Designing a minibinder against a stress responsive protein

The target was a stress responsive protein from Pseudomonadota, and the sequence used may be one domain of it. The binding site was a largely helical surface with a few strand and loop residues alongside, and the binder was a 90-residue miniprotein.

Target sequence: MILHIVLFTFKDGYSWQSPAALTAEAKSKDHPSHIQEIIAWMTGRNISDRDIAADFAVAGVFTDQAALQRYRVDPDHHVGATLWAKIATWQIIDIDLSADSCGVEGFHALMAVDSDSQD

Starting binder: SSMREKIRMLREAVKNRDAERIFKTLVMIFGNEEGALLKEIFDGESDEEIANIMRTVLNKVDDNASKEELLMALNDVMFKHFGQDYDSIF

Co-folded model of the target and the binder:
């Protein structure tokens, strides 16, 4: 399984006061209802007051690289990605959850916490 | 109308630089939800810029393009317009 994380930083002139930011956030939250490759999903706004902090995060779990690639090219994802491209820059990390170095027990504990949010 | 007819309508709206008809035709192609998201993406662009962007999009497809092919072409052009390369898609 692959953990795909994206950190967004607003471009100059954009913030959570911007209608465009609310629209991009709403589309990111809606992706699981349209994209079947998504096994688990979370989004969240930054709460840090540090200059090095990003503004928003998305995290998704995918079966493998092929599933992640089908997600990446999905038309629904393309709309969301275009909304973010207008207002933000980003960094990504993809983590192989089957690798011994990733601490699989810790991740399973995080996924168990999220099991109630599917209701 | 067929997808081919809708693409031809979109080409005519672009030729006439008619941003309102461009958006109306995009709603006909993609539906109200996606059409509203595309309108948000273009918000703040002049009618001239919208027409130029859409001309670039329509140069990447022919009249037999699927809805999905048109959307992919639109995303590719818009990423470049916003200073992003499509290869950077998350």
């Amino acid at each position: 399984m692959i953990l795909h994380i994206v950190l967004f930083t607003f471009k100059d002139g954009y913030s959570w006061q911007s209608p465009a930011a609310l629209t991009a956030e709403a589309k990111s939250k809606d992706h699981p209802s349209h994209i079947q490759e998504i096994i688990a999903w979370m989004t969240g706004r930054n709460i840090s007051d540090r200059d090095i902090a990003a503004d928003f995060a998305v995290a998704g779990v995918f079966t493998d690289q092929a599933a992640l690639q089908r997600y990446r090219v999905d038309p629904d994802h393309h709309v969301g990605a275009t909304l973010w491209a207008k207002i933000a820059t980003w960094q990504i990390i993809d983590i192989d959850l089957s690798a011994d170095s990733c601490g699989v027990e810790g991740f399973h504990a995080l996924m168990a916490v999220d099991s109630d949010s599917q209701d | 109308s067929s997808m081919r007819e809708k693409i031809r309508m979109l080409r005519e709206a672009v030729k006439n630089r008619d941003a309102e008809r461009i958006f109306k035709t995009l709603v006909m192609i993609f539906g109200n939800e996606e059409g509203a998201l595309l309108k948000e993406i273009f918000d703040g662009e002049s009618d001239e810029e919208i027409a130029n962007i859409m001309r670039t999009v329509l140069n990447k497809v022919d009249d037999n393009a699927s809805k999905e092919e048109l959307l992919m072409a639109l995303n590719d052009v818009m990423f470049k317009h916003f200073g992003q390369d499509y290869d950077s898609i998350f």

The site centred on the target's helical stretch from R72 to K86, with T23 and K27 on another helix and V6, F8 and W90 on strands. The binder met it with helix 3, helix 5 and the C-terminal tail. All structures and binding outcomes here were computed, and none was checked by experiment. Each design was built on and compared with the template, meaning the best design up to that point. Substitutions always refer to the binder.

The first design, E40D/I89F, was predicted to bind worse than the starting binder. In helix 3, the shorter aspartate kept a backbone hydrogen bond to target K86 and contact with T23, but no longer reached A20 or L83. In the tail, phenylalanine kept the isoleucine's contacts with target R72, H77 and A81, and added H78 and a backbone hydrogen bond to R72. Binder Y86, meanwhile, lost its hydrogen bond to target H78. Either substitution could have been responsible, and neither was kept.

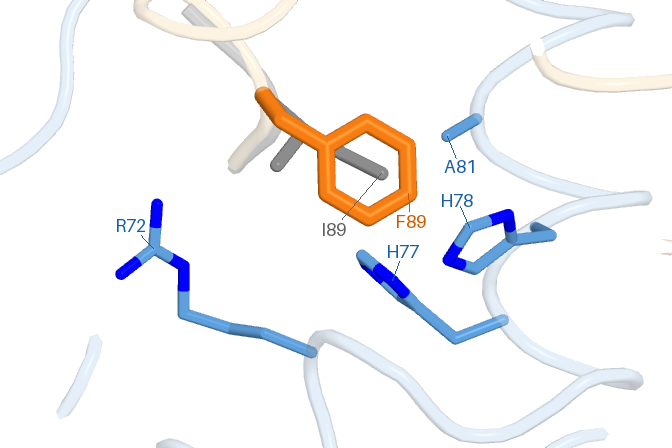
I89F beside target R72, H77, H78 and A81, with the old side chain in gray, the new one in orange and target residues in blue. Each close-up shows one of several predicted models, with close polar atoms joined by dashes; only those that persist from model to model count as bonds in the text.

With E68R/N75T, both in helix 5, the modelled interface improved greatly. The glutamate had only grazed target P75, whereas arginine lay against it and hydrogen-bonded to the backbone of V73. Threonine stayed against target H78 but gave up the asparagine's hydrogen bonds to H78 and T82, and binder M72 lost contact with H78. Removing a negative charge near the target's D74 and D76 may have helped, as may the smaller side chain at 75, but the pair did not separate these effects. This design became the template.

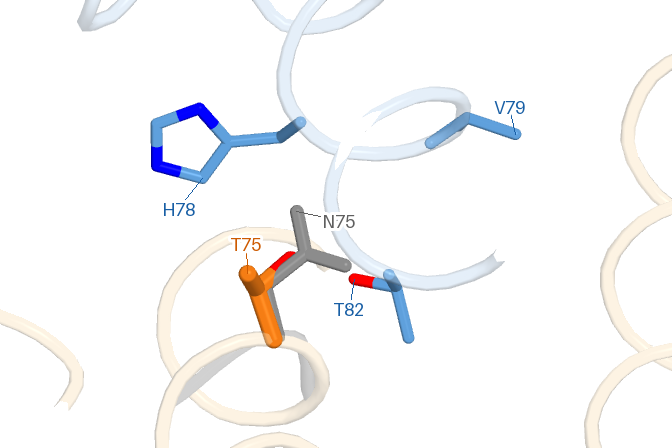
N75T with target H78, V79 and T82.

F42D/F82W ranked far lower, and the binder could not be placed on the target with confidence. Binder F42, in helix 3, had only brushed target K86, while F82, in helix 5, had rested against A85 and K86 with a backbone hydrogen bond to K11. An aspartate in place of a hydrophobic residue might have disturbed the binder's fold, or tryptophan might have been too bulky, but there were no reliable new contacts to judge by.

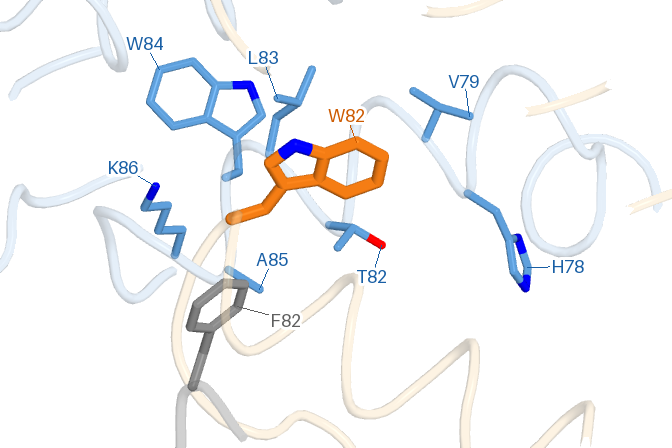
F82W laid onto the earlier design's pose, near target T82, L83, A85 and K86.

R68Q left predicted binding about the same. Glutamine still touched target P75 but lacked the hydrogen bond to V73, and binder M72 regained contact with H78. Neither that bond nor the positive charge seemed essential, which suggested that the earlier gain came from losing the glutamate, from N75T, or from both. The template kept R68.

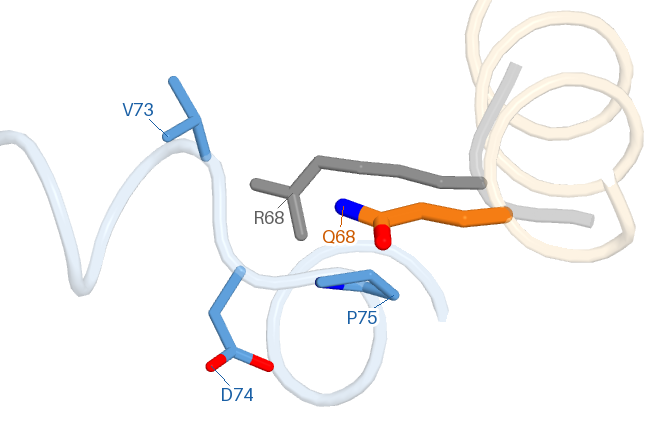
R68Q next to target V73, D74 and P75.

The modelled interface deteriorated sharply with I89N. The template's isoleucine had nestled among target R72, H77, H78 and A81. Asparagine replaced that packing with backbone and side-chain hydrogen bonds to R72. These were apparently poor compensation for the nonpolar surface that isoleucine had covered.

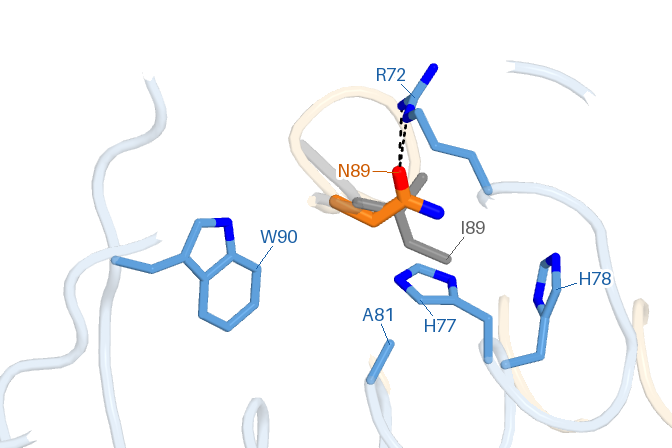
I89N among target R72, H77, H78 and A81.

F82Y ranked level with the template. Tyrosine preserved the backbone hydrogen bond to target K11 and the contacts with A85 and K86, as might be expected from the same ring with a hydroxyl added. Elsewhere, binder E40 gained a salt bridge to target K86 while I41 lost its backbone bond to it, and some helix 5 contacts shifted, with no net benefit. F82 stayed.

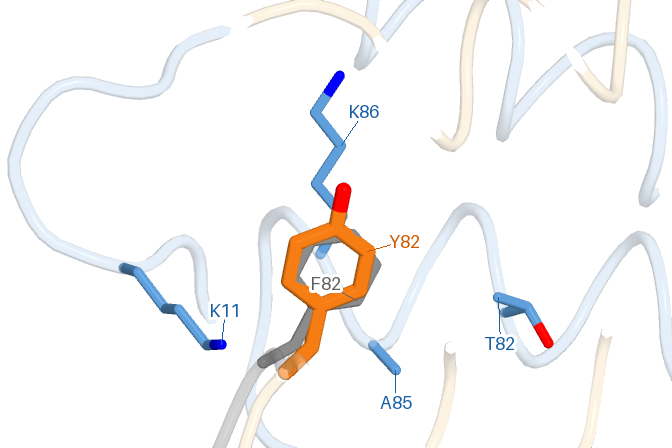
F82Y with target K11, T82, A85 and K86.

At the same position, F82Q was expected to hurt binding. Glutamine also kept the bond to target K11 and touched A85 and K86, so the identity of its partners did not explain the drop. A flexible, polar side chain probably covered the alanine and the lysine's hydrocarbon stem less well than a flat ring. Binder F79 also lost contact with target T82.

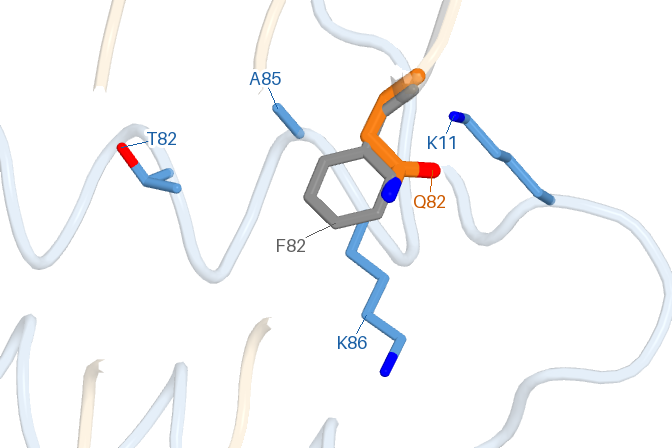
F82Q with target K11, T82, A85 and K86.

The design carrying E33R/F82M was predicted to bind far worse. In helix 3, arginine turned a like-charge encounter with target D30 into a salt bridge and hydrogen-bonded to H34, but brought its positive charge close to K27. Binder E34 gained a salt bridge to that lysine. Methionine still touched target A85 and K86 but lost the backbone bond to K11. The new salt bridges did not rescue the design, and although losing the ring was a plausible cause, the arginine could not be ruled out.

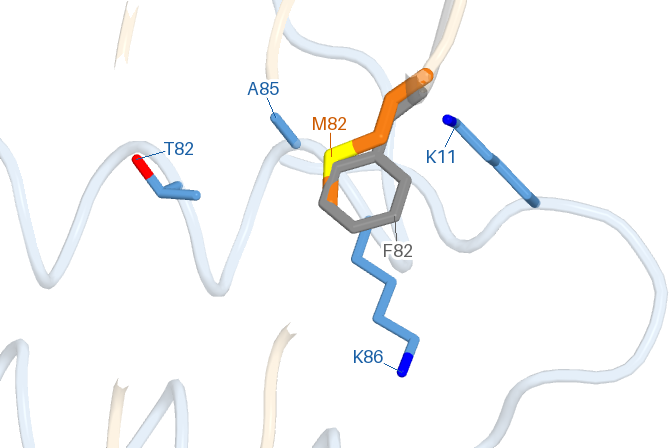
F82M with target K11, T82, A85 and K86.

F82K on its own also ranked far lower. Lysine remained against target A85 and K86 but lost the bond to K11. The backbone hydrogen bonds from binder E40, I41 and D43 to target K86 all disappeared, with E40 and D43 forming salt bridges to it instead. A positive charge placed near the target's K11 and K86 probably unsettled this edge of the interface.

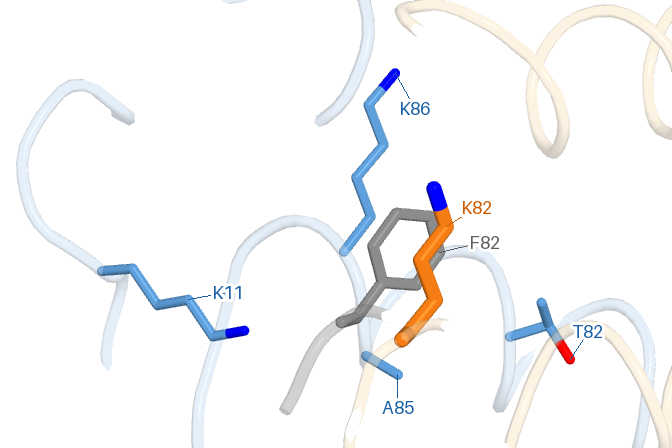
F82K with target K11, T82, A85 and K86.

For R68V/F90H, the modelled interface deteriorated. Valine touched target P75 without bonding to V73. The terminal F90 had occupied a largely hydrophobic pocket formed by target V6, F8, H77, A81, W84 and W90, with a backbone hydrogen bond to H77. Histidine kept that bond and added one from its side chain, but lost the packing against H77 and W84. Since R68Q had shed the V73 bond harmlessly, the polar ring in the pocket was the likelier cause, though valine was never tested alone.

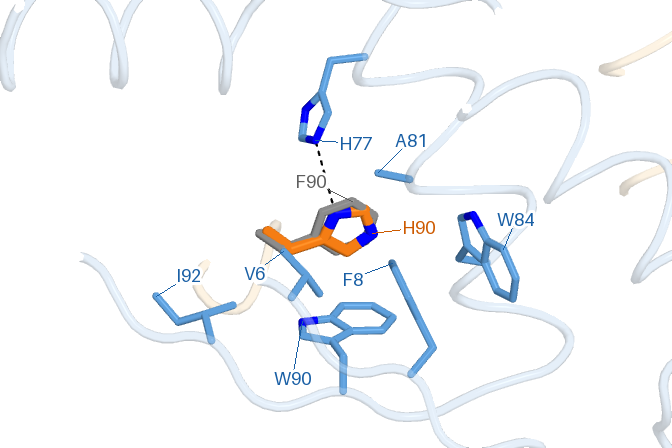
F90H among target V6, F8, H77, A81, W84 and W90.

I89K was predicted to bind worse. Lysine still lay against target H77 and A81 and made a backbone hydrogen bond to R72, but lost the isoleucine's packing against R72 and H78. Binder T75 gained a hydrogen bond to target H78, which did not make up the difference. The lysine's stem probably replaced only part of the nonpolar contact, and its charge was an unpromising neighbour for an arginine.

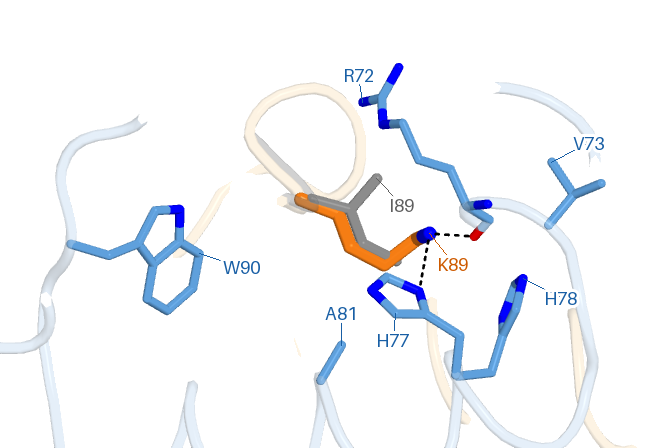
I89K among target R72, H77, H78 and A81.

Q84V, early in the tail, made little difference to predicted binding. Glutamine had touched target A85 and W90 and hydrogen-bonded to the backbone of A88, whereas valine retained only the W90 contact. Other contacts shifted just as they had with F82Y. The glutamine's hydrogen bond thus appeared dispensable, but with nothing gained the template kept Q84.

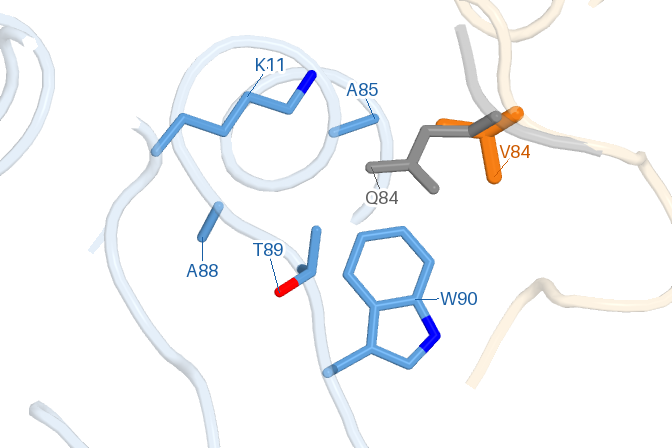
Q84V near target A85, A88 and W90.

With D76K, in helix 5, the binder was predicted to bind better. Neither the aspartate nor the lysine made a lasting contact with the target, and the only change at the interface was that binder F79 lost contact with target T82. The contacts therefore did not explain the gain. Reversing the charge might have affected long-range electrostatics or the binder's own helix. This design became the template.

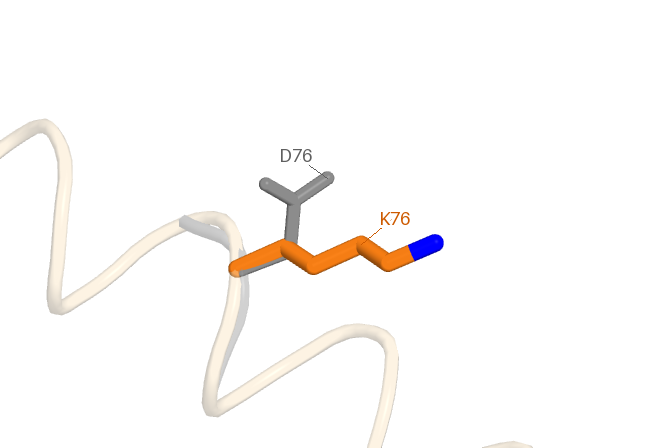
D76K, with no target residue close enough to be drawn.

F90S ranked lower than this template. Serine touched target V6 and W90 and made a backbone hydrogen bond to H4, but lost the phenylalanine's contacts with F8, H77, A81 and W84, along with the backbone bond to H77. The small, polar side chain presumably left much of the pocket empty.

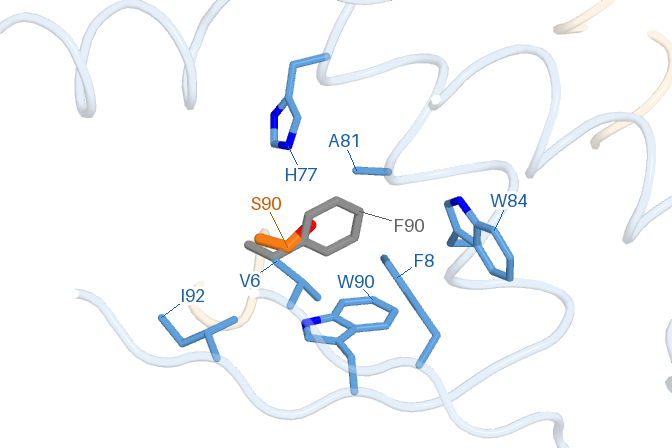
F90S among target V6, F8, H77, A81, W84 and W90.

Trimming the neighbouring residue with I89A was also expected to hurt. Alanine made a backbone hydrogen bond to target R72 but lost all of the isoleucine's packing against R72, H77, H78 and A81. Every replacement at 89 had gained that bond without ranking higher, which suggested that the fit of the side chain mattered more.

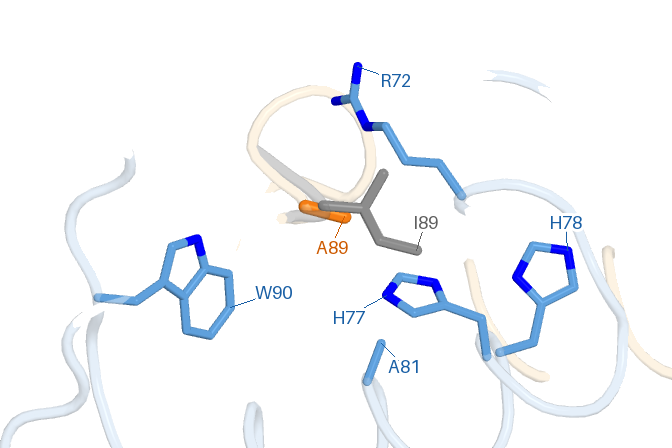
I89A among target R72, H77, H78 and A81.

R68K left the ranking essentially unchanged. Like glutamine, lysine touched target P75 without the arginine's hydrogen bond to V73. The position seemed content with a long polar side chain, whether neutral or positive, and R68 stayed.

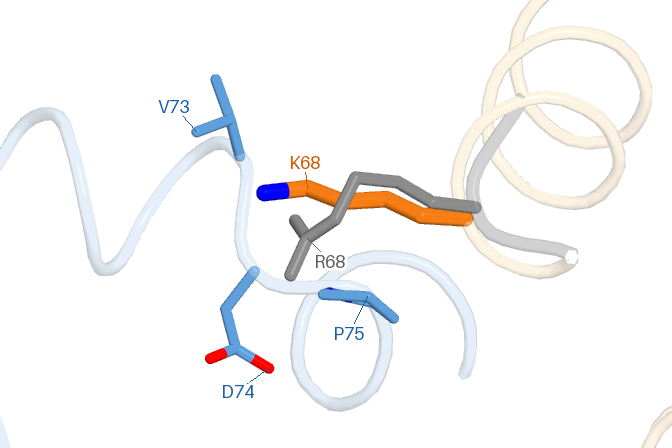
R68K next to target V73, D74 and P75.

F90M was predicted to bind about as well as the template. Methionine kept the backbone bond to target H77 and the contacts with V6, F8, H77, A81 and W90, missing only W84, while binder I89 slipped away from H78. Set beside the histidine and serine designs, this suggested that the pocket needed hydrophobic bulk more than an aromatic ring. The template kept F90.

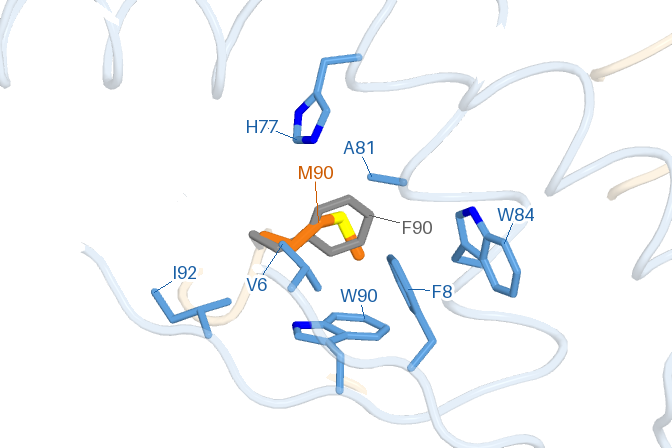
F90M among target V6, F8, H77, A81, W84 and W90.

F82S caused the modelled interface to deteriorate. Serine retained the backbone bond to target K11 and the contact with A85 but no longer reached K86, and binder I89 again lost contact with H78. As with glutamine, keeping the K11 bond was apparently not enough without the ring.

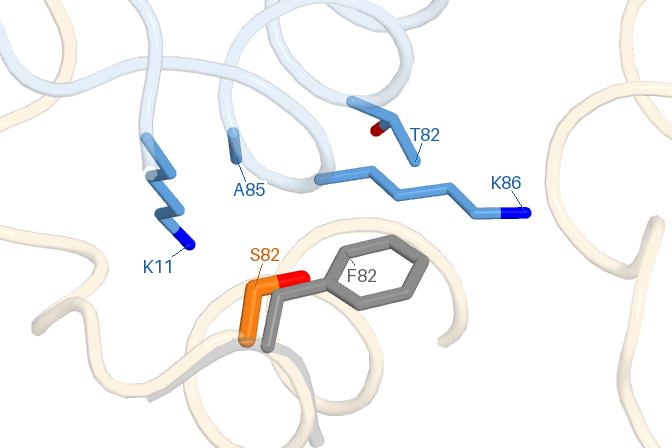
F82S with target K11, T82, A85 and K86.

The best design overall carried E68R/N75T/D76K, all in helix 5. It ranked far higher than the starting binder, and its interface was predicted with confidence.

Final binder: SSMREKIRMLREAVKNRDAERIFKTLVMIFGNEEGALLKEIFDGESDEEIANIMRTVLNKVDDNASKRELLMALTKVMFKHFGQDYDSIF

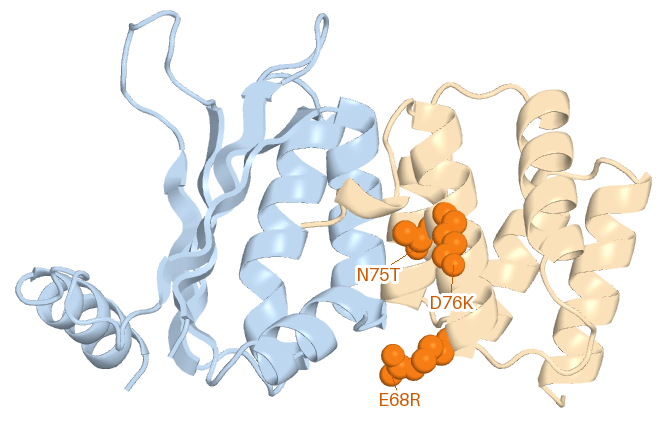
The whole final complex, with the target in pale blue, the binder in pale orange and the side chains that differ from the start as orange spheres.

Taken together, the predictions favored well-fitted nonpolar side chains at three binder positions. Position 90 needed a large hydrophobic residue, phenylalanine or methionine, in the pocket around target V6, F8 and W90. Position 89 did best with isoleucine against target R72, H77, H78 and A81. Position 82 needed phenylalanine or tyrosine against target A85 and K86. Binder L37, I41, L71 and F79 also lined the target's helices, but were never varied.

The predictions also favored threonine at 75 together with arginine, lysine or glutamine at 68, and lysine over aspartate at 76, while position 84 tolerated valine. They argued against small or polar replacements at 89 and 90, against glutamine, serine and especially lysine at 82, and against trading nonpolar packing for extra hydrogen bonds or salt bridges.